# Tuning a minibinder against PilT

A phenylalanine juts from a helix of the twitching motility protein PilT, from Bacteroidota, offering its ring to a 90-residue minibinder. Every structure and outcome here comes from computation, not experiment.

Target: MKKYLLDTNIFIQAHRLYYPFDVVPTLWRKFIELSDRELIYSIDKVKKEICNPSDPDALALWCLNDLDNNFFLDSSSCLDFYAEIAKWVYSNQHYTPFAKSIFLETDLADPWLIAYAKGHDFILVSEETSEPLRRNKVKIPDVCTHFGVKCITTMQMFRELGETF

Starting binder: SREEEAANREFLRRARRLKRQSRRARRALRDAGTLTPVIDSMFEVIDMLLNLIIELVRMRQRGEPGAPSAAQVRRVISAVASLLQVVASQ

Predicted starting complex, target first:
């Protein structure tokens, strides 16, 4: 049984740009359905990025109130793979120091997501595109390629699951 | 500006403090016999991230294009501090 691990931007971009709650409520109900069937997950670090406690927006409230308690997994079990990913990114002379700092600091979820997917054989779901020549940003699919993690888009996930909304 | 220079000095002080804390924690786990290879690797990651913070501050001091803001450096420092807490509690 394949399990899917969703990055932060899937929720943020869906909410703000492509599929707002008032226009495409069927997408958000589908996410709840897939979560209830234990097919999709995310991690605690993503929850922290979405659910800023000082000013929760509609997305934060949806995550807190509508998703199952077990949707956000504990990333602390993946220290070994996280360490390998962090060492590889840090030592990679292709990337600028700022790109490394963003990937390893402000997007703390991204390396933990890849580490979790590697350690638990999950498919990582991200809208990021591969840009291996880009020096000023570390892209999720490029890191996934190096570590052998399958990385697909949200629509590819729905097609693999045979789901519509 | 004088505010930016004061911020940079504070960032370096915090990075040095975290380096001392990291060394103490690593030594304590070693002495207790609980420093596993995975946890030892995480101390190496913490050291790498602290070196990266110092490089970010240097970019700010030089006025380099694309240097991070004080807020961005502060977030990196806080993230490393949080990681050290997790690793040291092993």

The binder's second helix runs from target L79 past K87 and Y90 to P97 and that phenylalanine, F98. Its third helix meets target F98 and E105.

## E to Y at position 44, L to M at position 56

Problem: Would you call this design a stronger or weaker binder?

Solution: Weaker, by prediction. Binder E44 forms a salt bridge with target K87, and binder L56 rests against target F98. The variant has no reliable pose. Losing the charge pair may hurt, but neither swap is tested alone.

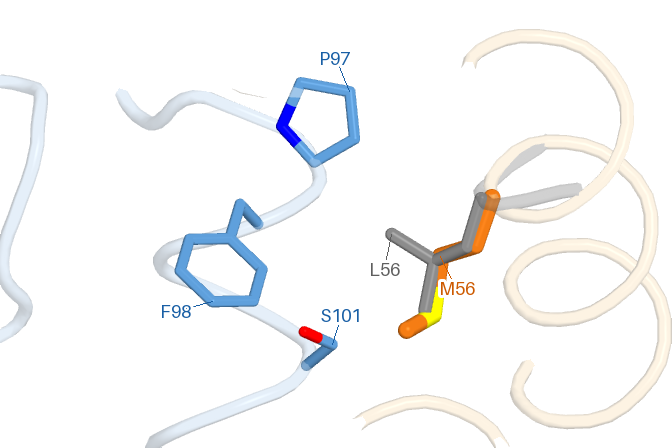
L to M at position 56, overlaid on the earlier pose near target P97 and F98 (old side chain gray, new orange, target blue). Dashes in these pictures mark polar contacts in a single prediction; a bond that most other predictions lack is treated as absent in the text.

## E to A at position 55, P to M at position 68

Problem: Do these swaps improve the fit with the target?

Solution: No, predicted binding worsens. Binder E55 and P68 lean on target P97 and F98, respectively, and the variant cannot be placed confidently. Alanine has less reach, and removing proline may loosen the binder's loop.

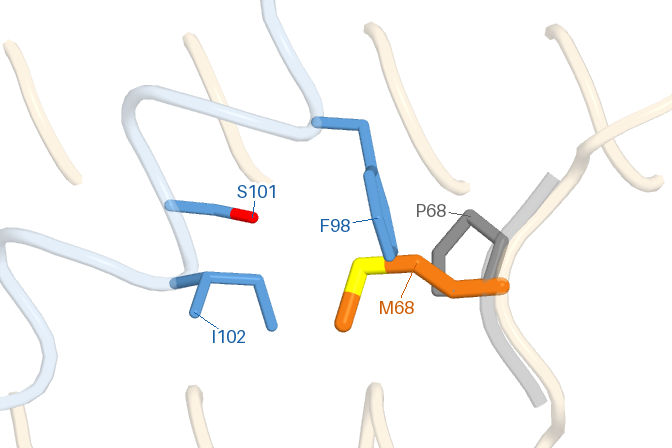
P to M at position 68, beside target F98, S101 and I102.

## L to V at position 56, A to S at position 79

Problem: With these swaps, which way would binding move?

Solution: Probably nowhere; the prediction stays flat. Position 56 trades target F98 for P97, while the new serine hydrogen-bonds to target T106 and D107. Gains and losses may cancel. The start remains the best design so far.

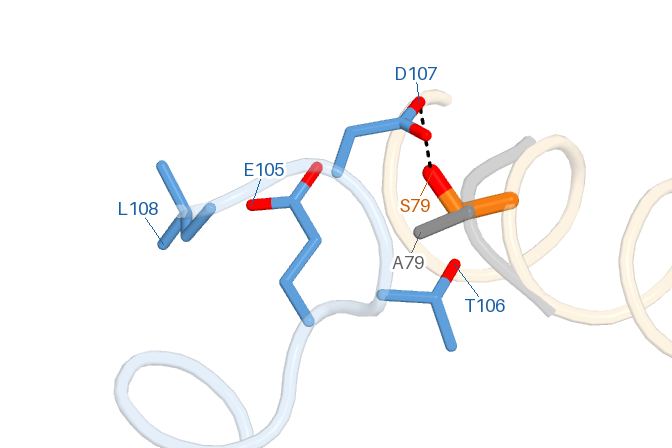
A to S at position 79, near target E105, T106 and D107.

## S to E at position 41, V to E at position 45

Problem: What do two glutamates do to the strength of the complex?

Solution: They are predicted to weaken it. Binder S41 hydrogen-bonds to target K87, and binder V45 nestles against target A83, A86 and K87. No dependable pose emerges, perhaps because burying a charge against alanines is costly.

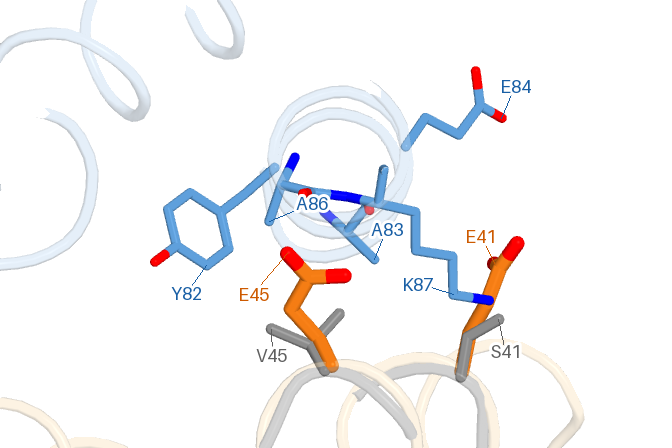
S to E at position 41 and V to E at position 45, overlaid on the earlier pose near target A83, A86 and K87.

## L to I at position 52, V to I at position 73

Problem: Does the binder become less sticky?

Solution: Yes, in the model. Binder L52 fits against target P97, K100 and S101, whereas binder V73 has no steady partner. The new pose is uncertain, but isoleucine branches nearer the backbone and may fill leucine's spot poorly.

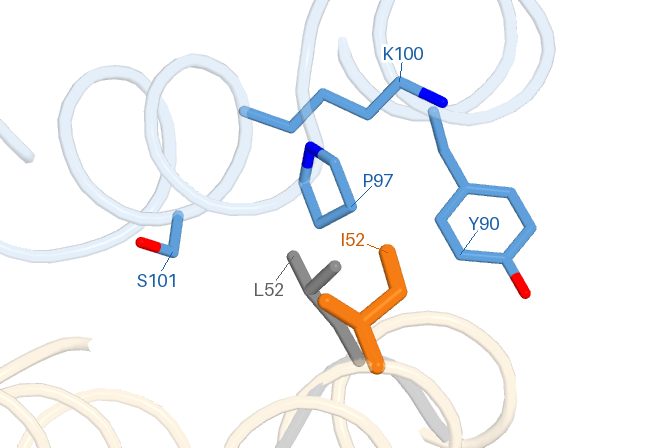
L to I at position 52, overlaid on the earlier pose near target P97, K100 and S101.

## M to F at position 48, V to Q at position 76

Problem: Is the result a stronger or weaker binder?

Solution: Much stronger, by prediction. Like methionine, phenylalanine lies against target K87 and Y90. Glutamine hydrogen-bonds to the backbone of target S101, a residue valine only grazes. Binder N51 also gains a hydrogen bond to target Y90, although some packing elsewhere goes. Either swap could be responsible, and both carry forward.

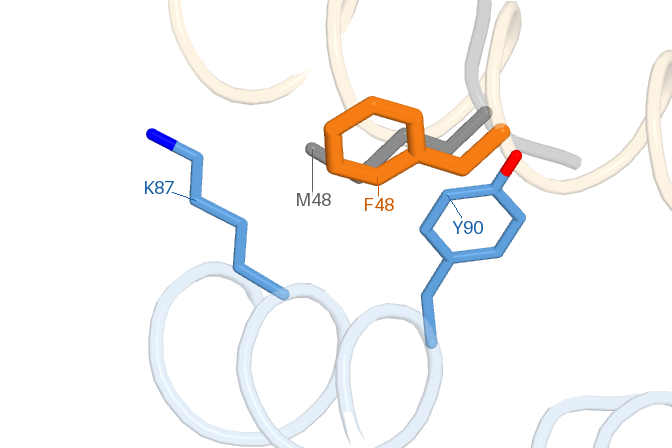
M to F at position 48, beside target K87 and Y90.

## L to W at position 56, Q to V at position 72

Problem: Does this pair improve complementarity?

Solution: No, modelled binding worsens sharply. Binder L56 and Q72 both touch target F98, and the variant finds no convincing pose. Tryptophan may crowd that ring, while valine may fall short of it.

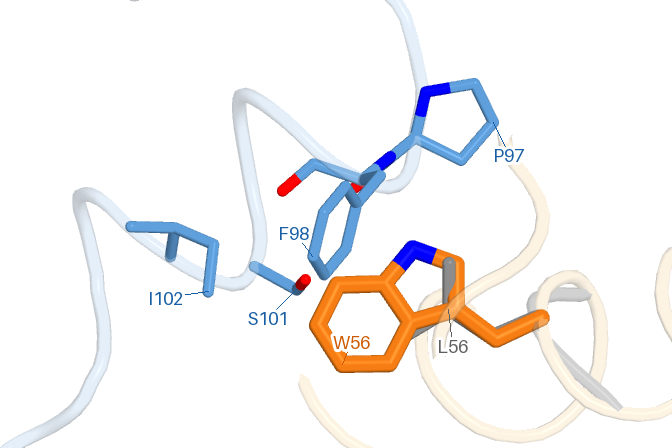
L to W at position 56, overlaid on the earlier pose near target P97 and F98.

## F to L at position 48, Q to Y at position 72

Problem: If the best design so far acquires these swaps, where does binding go?

Solution: Far upward, the prediction says. Leucine keeps target K87 and Y90 and adds A86. Tyrosine keeps target F98 and hydrogen-bonds to S101 and E105, so its ring and hydroxyl plausibly suit this partly greasy, partly polar patch. Binder E55 gains a hydrogen bond to target Y90, while binder S41 loses its bond to target K87. Both swaps carry forward.

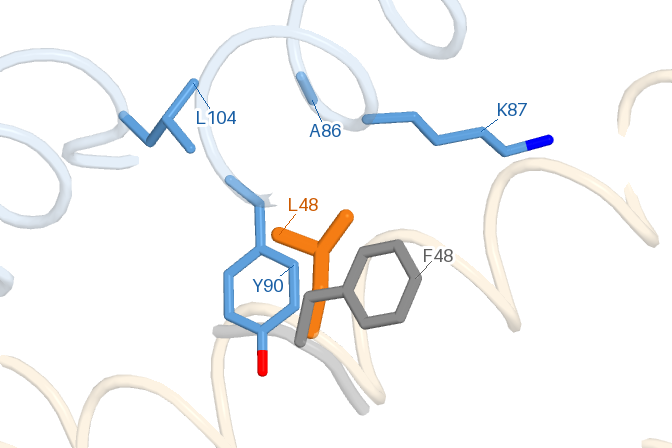
F to L at position 48, near target A86, K87 and Y90.

## L to F at position 48, V to S at position 86

Problem: What happens to the strength of the complex?

Solution: Nothing notable is predicted. Phenylalanine covers the same target residues as leucine, and binder position 86 makes no steady contact either way. Binder E55 loses its bond to target Y90 without evident cost. Neither swap is kept.

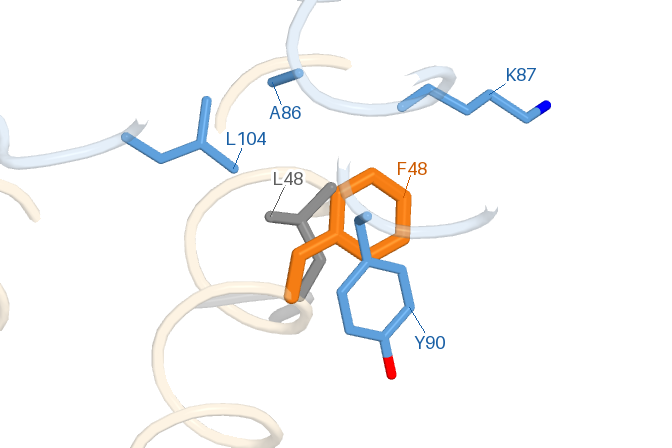
L to F at position 48, near target A86, K87 and Y90.

## T to S at position 36, L to F at position 48

Problem: Is this design less sticky toward the target?

Solution: Yes, far less, as computed. Phenylalanine misses target A86 here, and binder E55 again loses its bond to target Y90. Loop position 36 has no steady target contact before or after. Since the previous design tolerates phenylalanine, the contacts do not explain so large a drop.

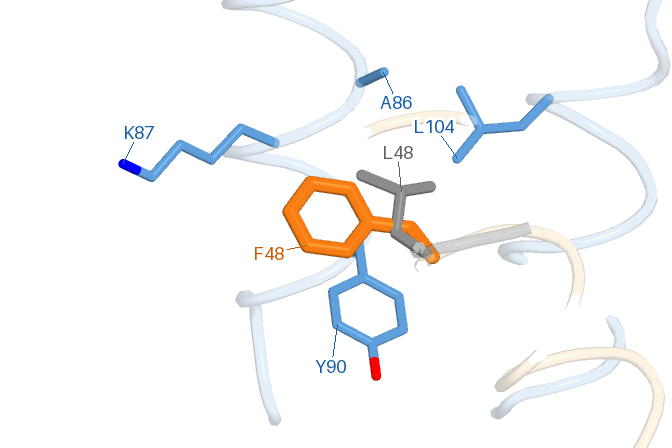
L to F at position 48, with target A86, K87, Y90 and L104.

## V to E at position 45, Y to R at position 72

Problem: Would you expect a stronger or weaker binder?

Solution: Much weaker, by prediction, with no trustworthy pose. Glutamate again puts charge where valine meets target A83 and A86. Arginine could in principle pair with target E105, but may not reproduce tyrosine's fit against F98 and S101.

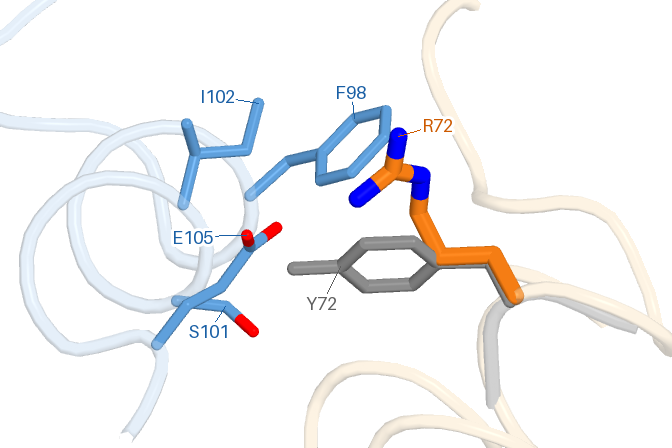
Y to R at position 72, overlaid on the earlier pose near target F98, S101 and E105.

## Y to A at position 72, A to M at position 79

Problem: Do the surfaces match better now?

Solution: No, predicted binding worsens. Alanine loses all of tyrosine's steady contacts. Methionine reaches target E105 and D107, and binder R75 regains a salt bridge to target E105, but these apparently cannot compensate.

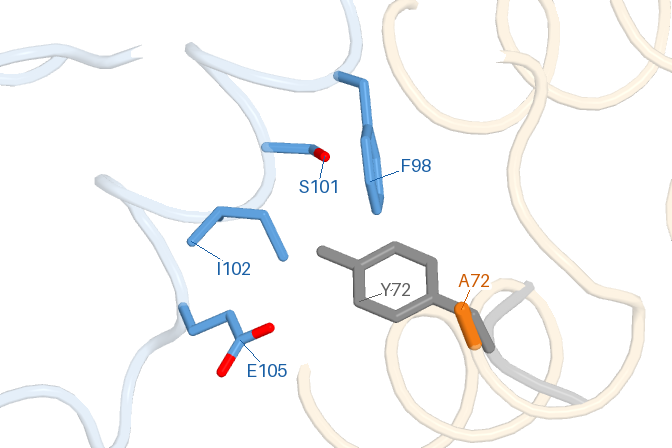
Y to A at position 72, near target F98, S101 and E105.

## L to R at position 48, G to M at position 66

Problem: Which direction would binding move?

Solution: Steeply downward in the model, which settles on no clear pose. Arginine replaces leucine's nonpolar packing with a positive charge that target K87 may repel. Binder G66 only brushes target F98, though replacing it could strain the loop.

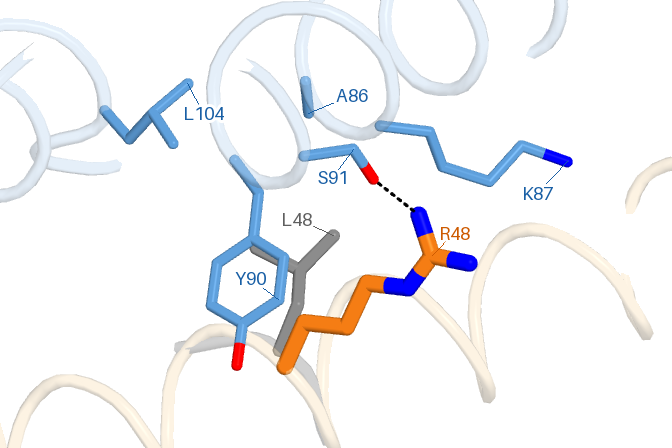
L to R at position 48, near target A86, K87 and Y90.

## G to Y at position 66, Q to H at position 76

Problem: What do these swaps do to the complex?

Solution: They are predicted to weaken it greatly. Tyrosine, like glycine, only skims target F98. Histidine hydrogen-bonds to target S101 and touches E105, which glutamine by now hardly reaches. However, binder N51 and E55 lose contacts with target Y90, which may outweigh that gain.

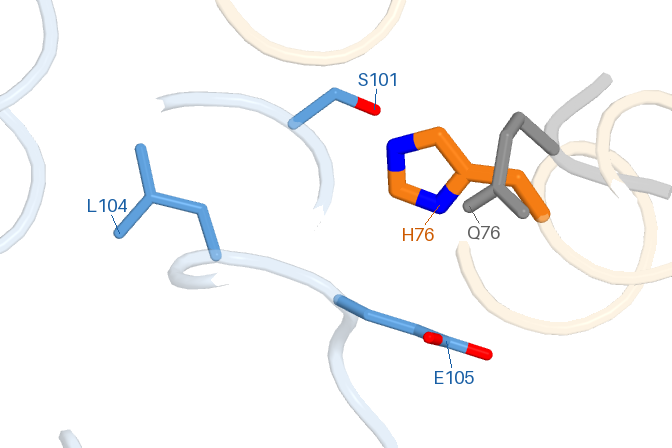
Q to H at position 76, near target S101 and E105.

## M to K at position 59, Y to D at position 72

Problem: Does the binder lose stickiness?

Solution: Yes, a great deal, by prediction. Lysine gives up methionine's contact with target P97, and aspartate keeps none of tyrosine's partners. The pose shifts and contacts with target Y90 are lost. Repulsion between aspartate and target E105 may contribute.

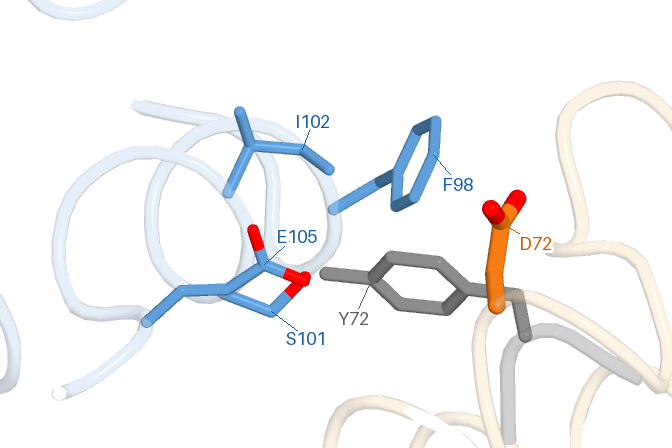
Y to D at position 72, near target F98, S101 and E105.

## L to I at position 49, A to L at position 79

Problem: Would you call this one stronger or weaker?

Solution: Weaker, as modelled. Binder L49 sits against target L104, which isoleucine scarcely reaches, and the new leucine at 79 only grazes target T106 and D107. Looser packing, plus the lost bond from binder E55 to target Y90, may outweigh gains along the third helix.

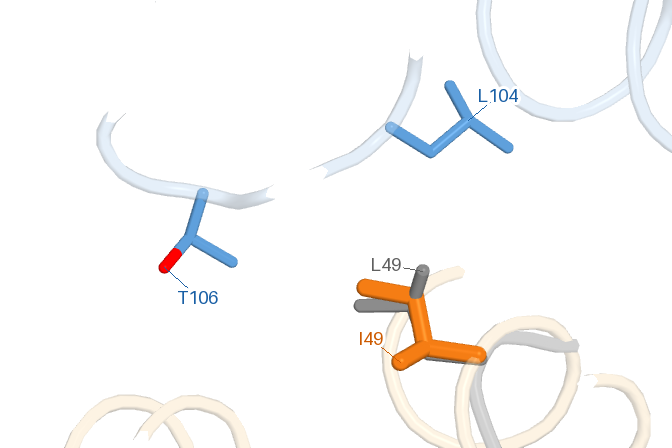
L to I at position 49, near target L104 and T106.

## V to A at position 38, L to I at position 83

Problem: Does complementarity improve?

Solution: No, predicted binding is about unchanged. Alanine loosens the contact with target L79, while isoleucine settles closer to target T106. The effects may offset each other or simply be small. Neither swap is kept.

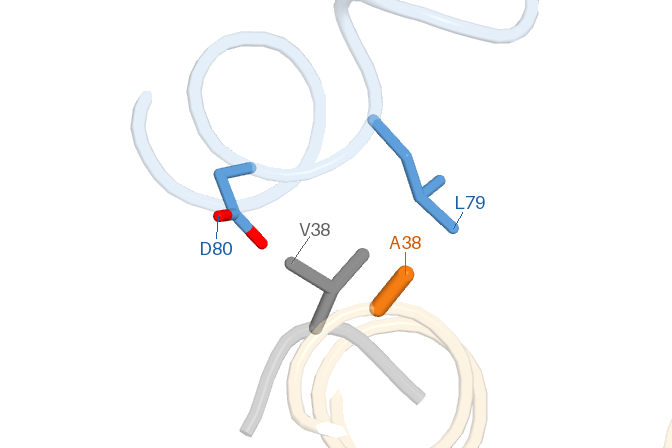
V to A at position 38, near target L79 and D80.

## What this target wants

The best design overall carries M to L at position 48, Q to Y at position 72 and V to Q at position 76. It has a confidently modelled interface and is predicted to bind far better than the start.

Final binder: SREEEAANREFLRRARRLKRQSRRARRALRDAGTLTPVIDSMFEVIDLLLNLIIELVRMRQRGEPGAPSAAYVRRQISAVASLLQVVASQ

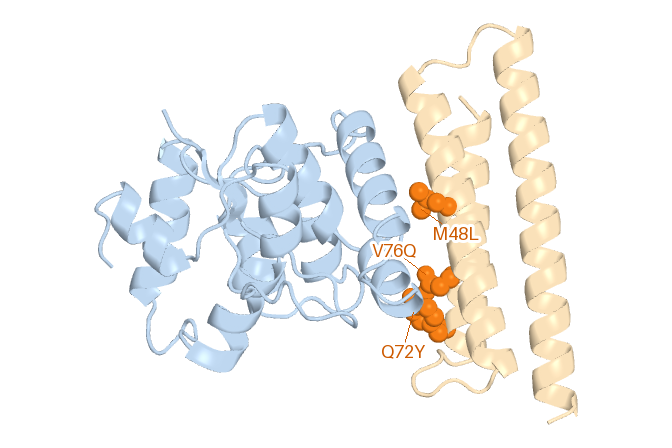
The final complex, with the target pale blue, the binder pale orange and changed side chains as orange spheres.

The predictions favor a nonpolar stripe along the binder's second helix: valine at 45 against target A83 and A86, leucine at 48 against K87 and Y90 (phenylalanine is less consistent), and leucines at 49, 52 and 56 across target L104, P97 and F98. Polar binder residues flank it, with E44 pairing with target K87, and N51 and E55 meeting target Y90. On the third helix, they favor tyrosine at 72, which combines packing against target F98 with hydrogen bonds to S101 and E105.

They disfavor charge at binder positions 45 and 48, isoleucine at 49 and 52, tryptophan at 56, and small or charged residues at 72. Because the swaps come in pairs, each of these preferences remains an inference.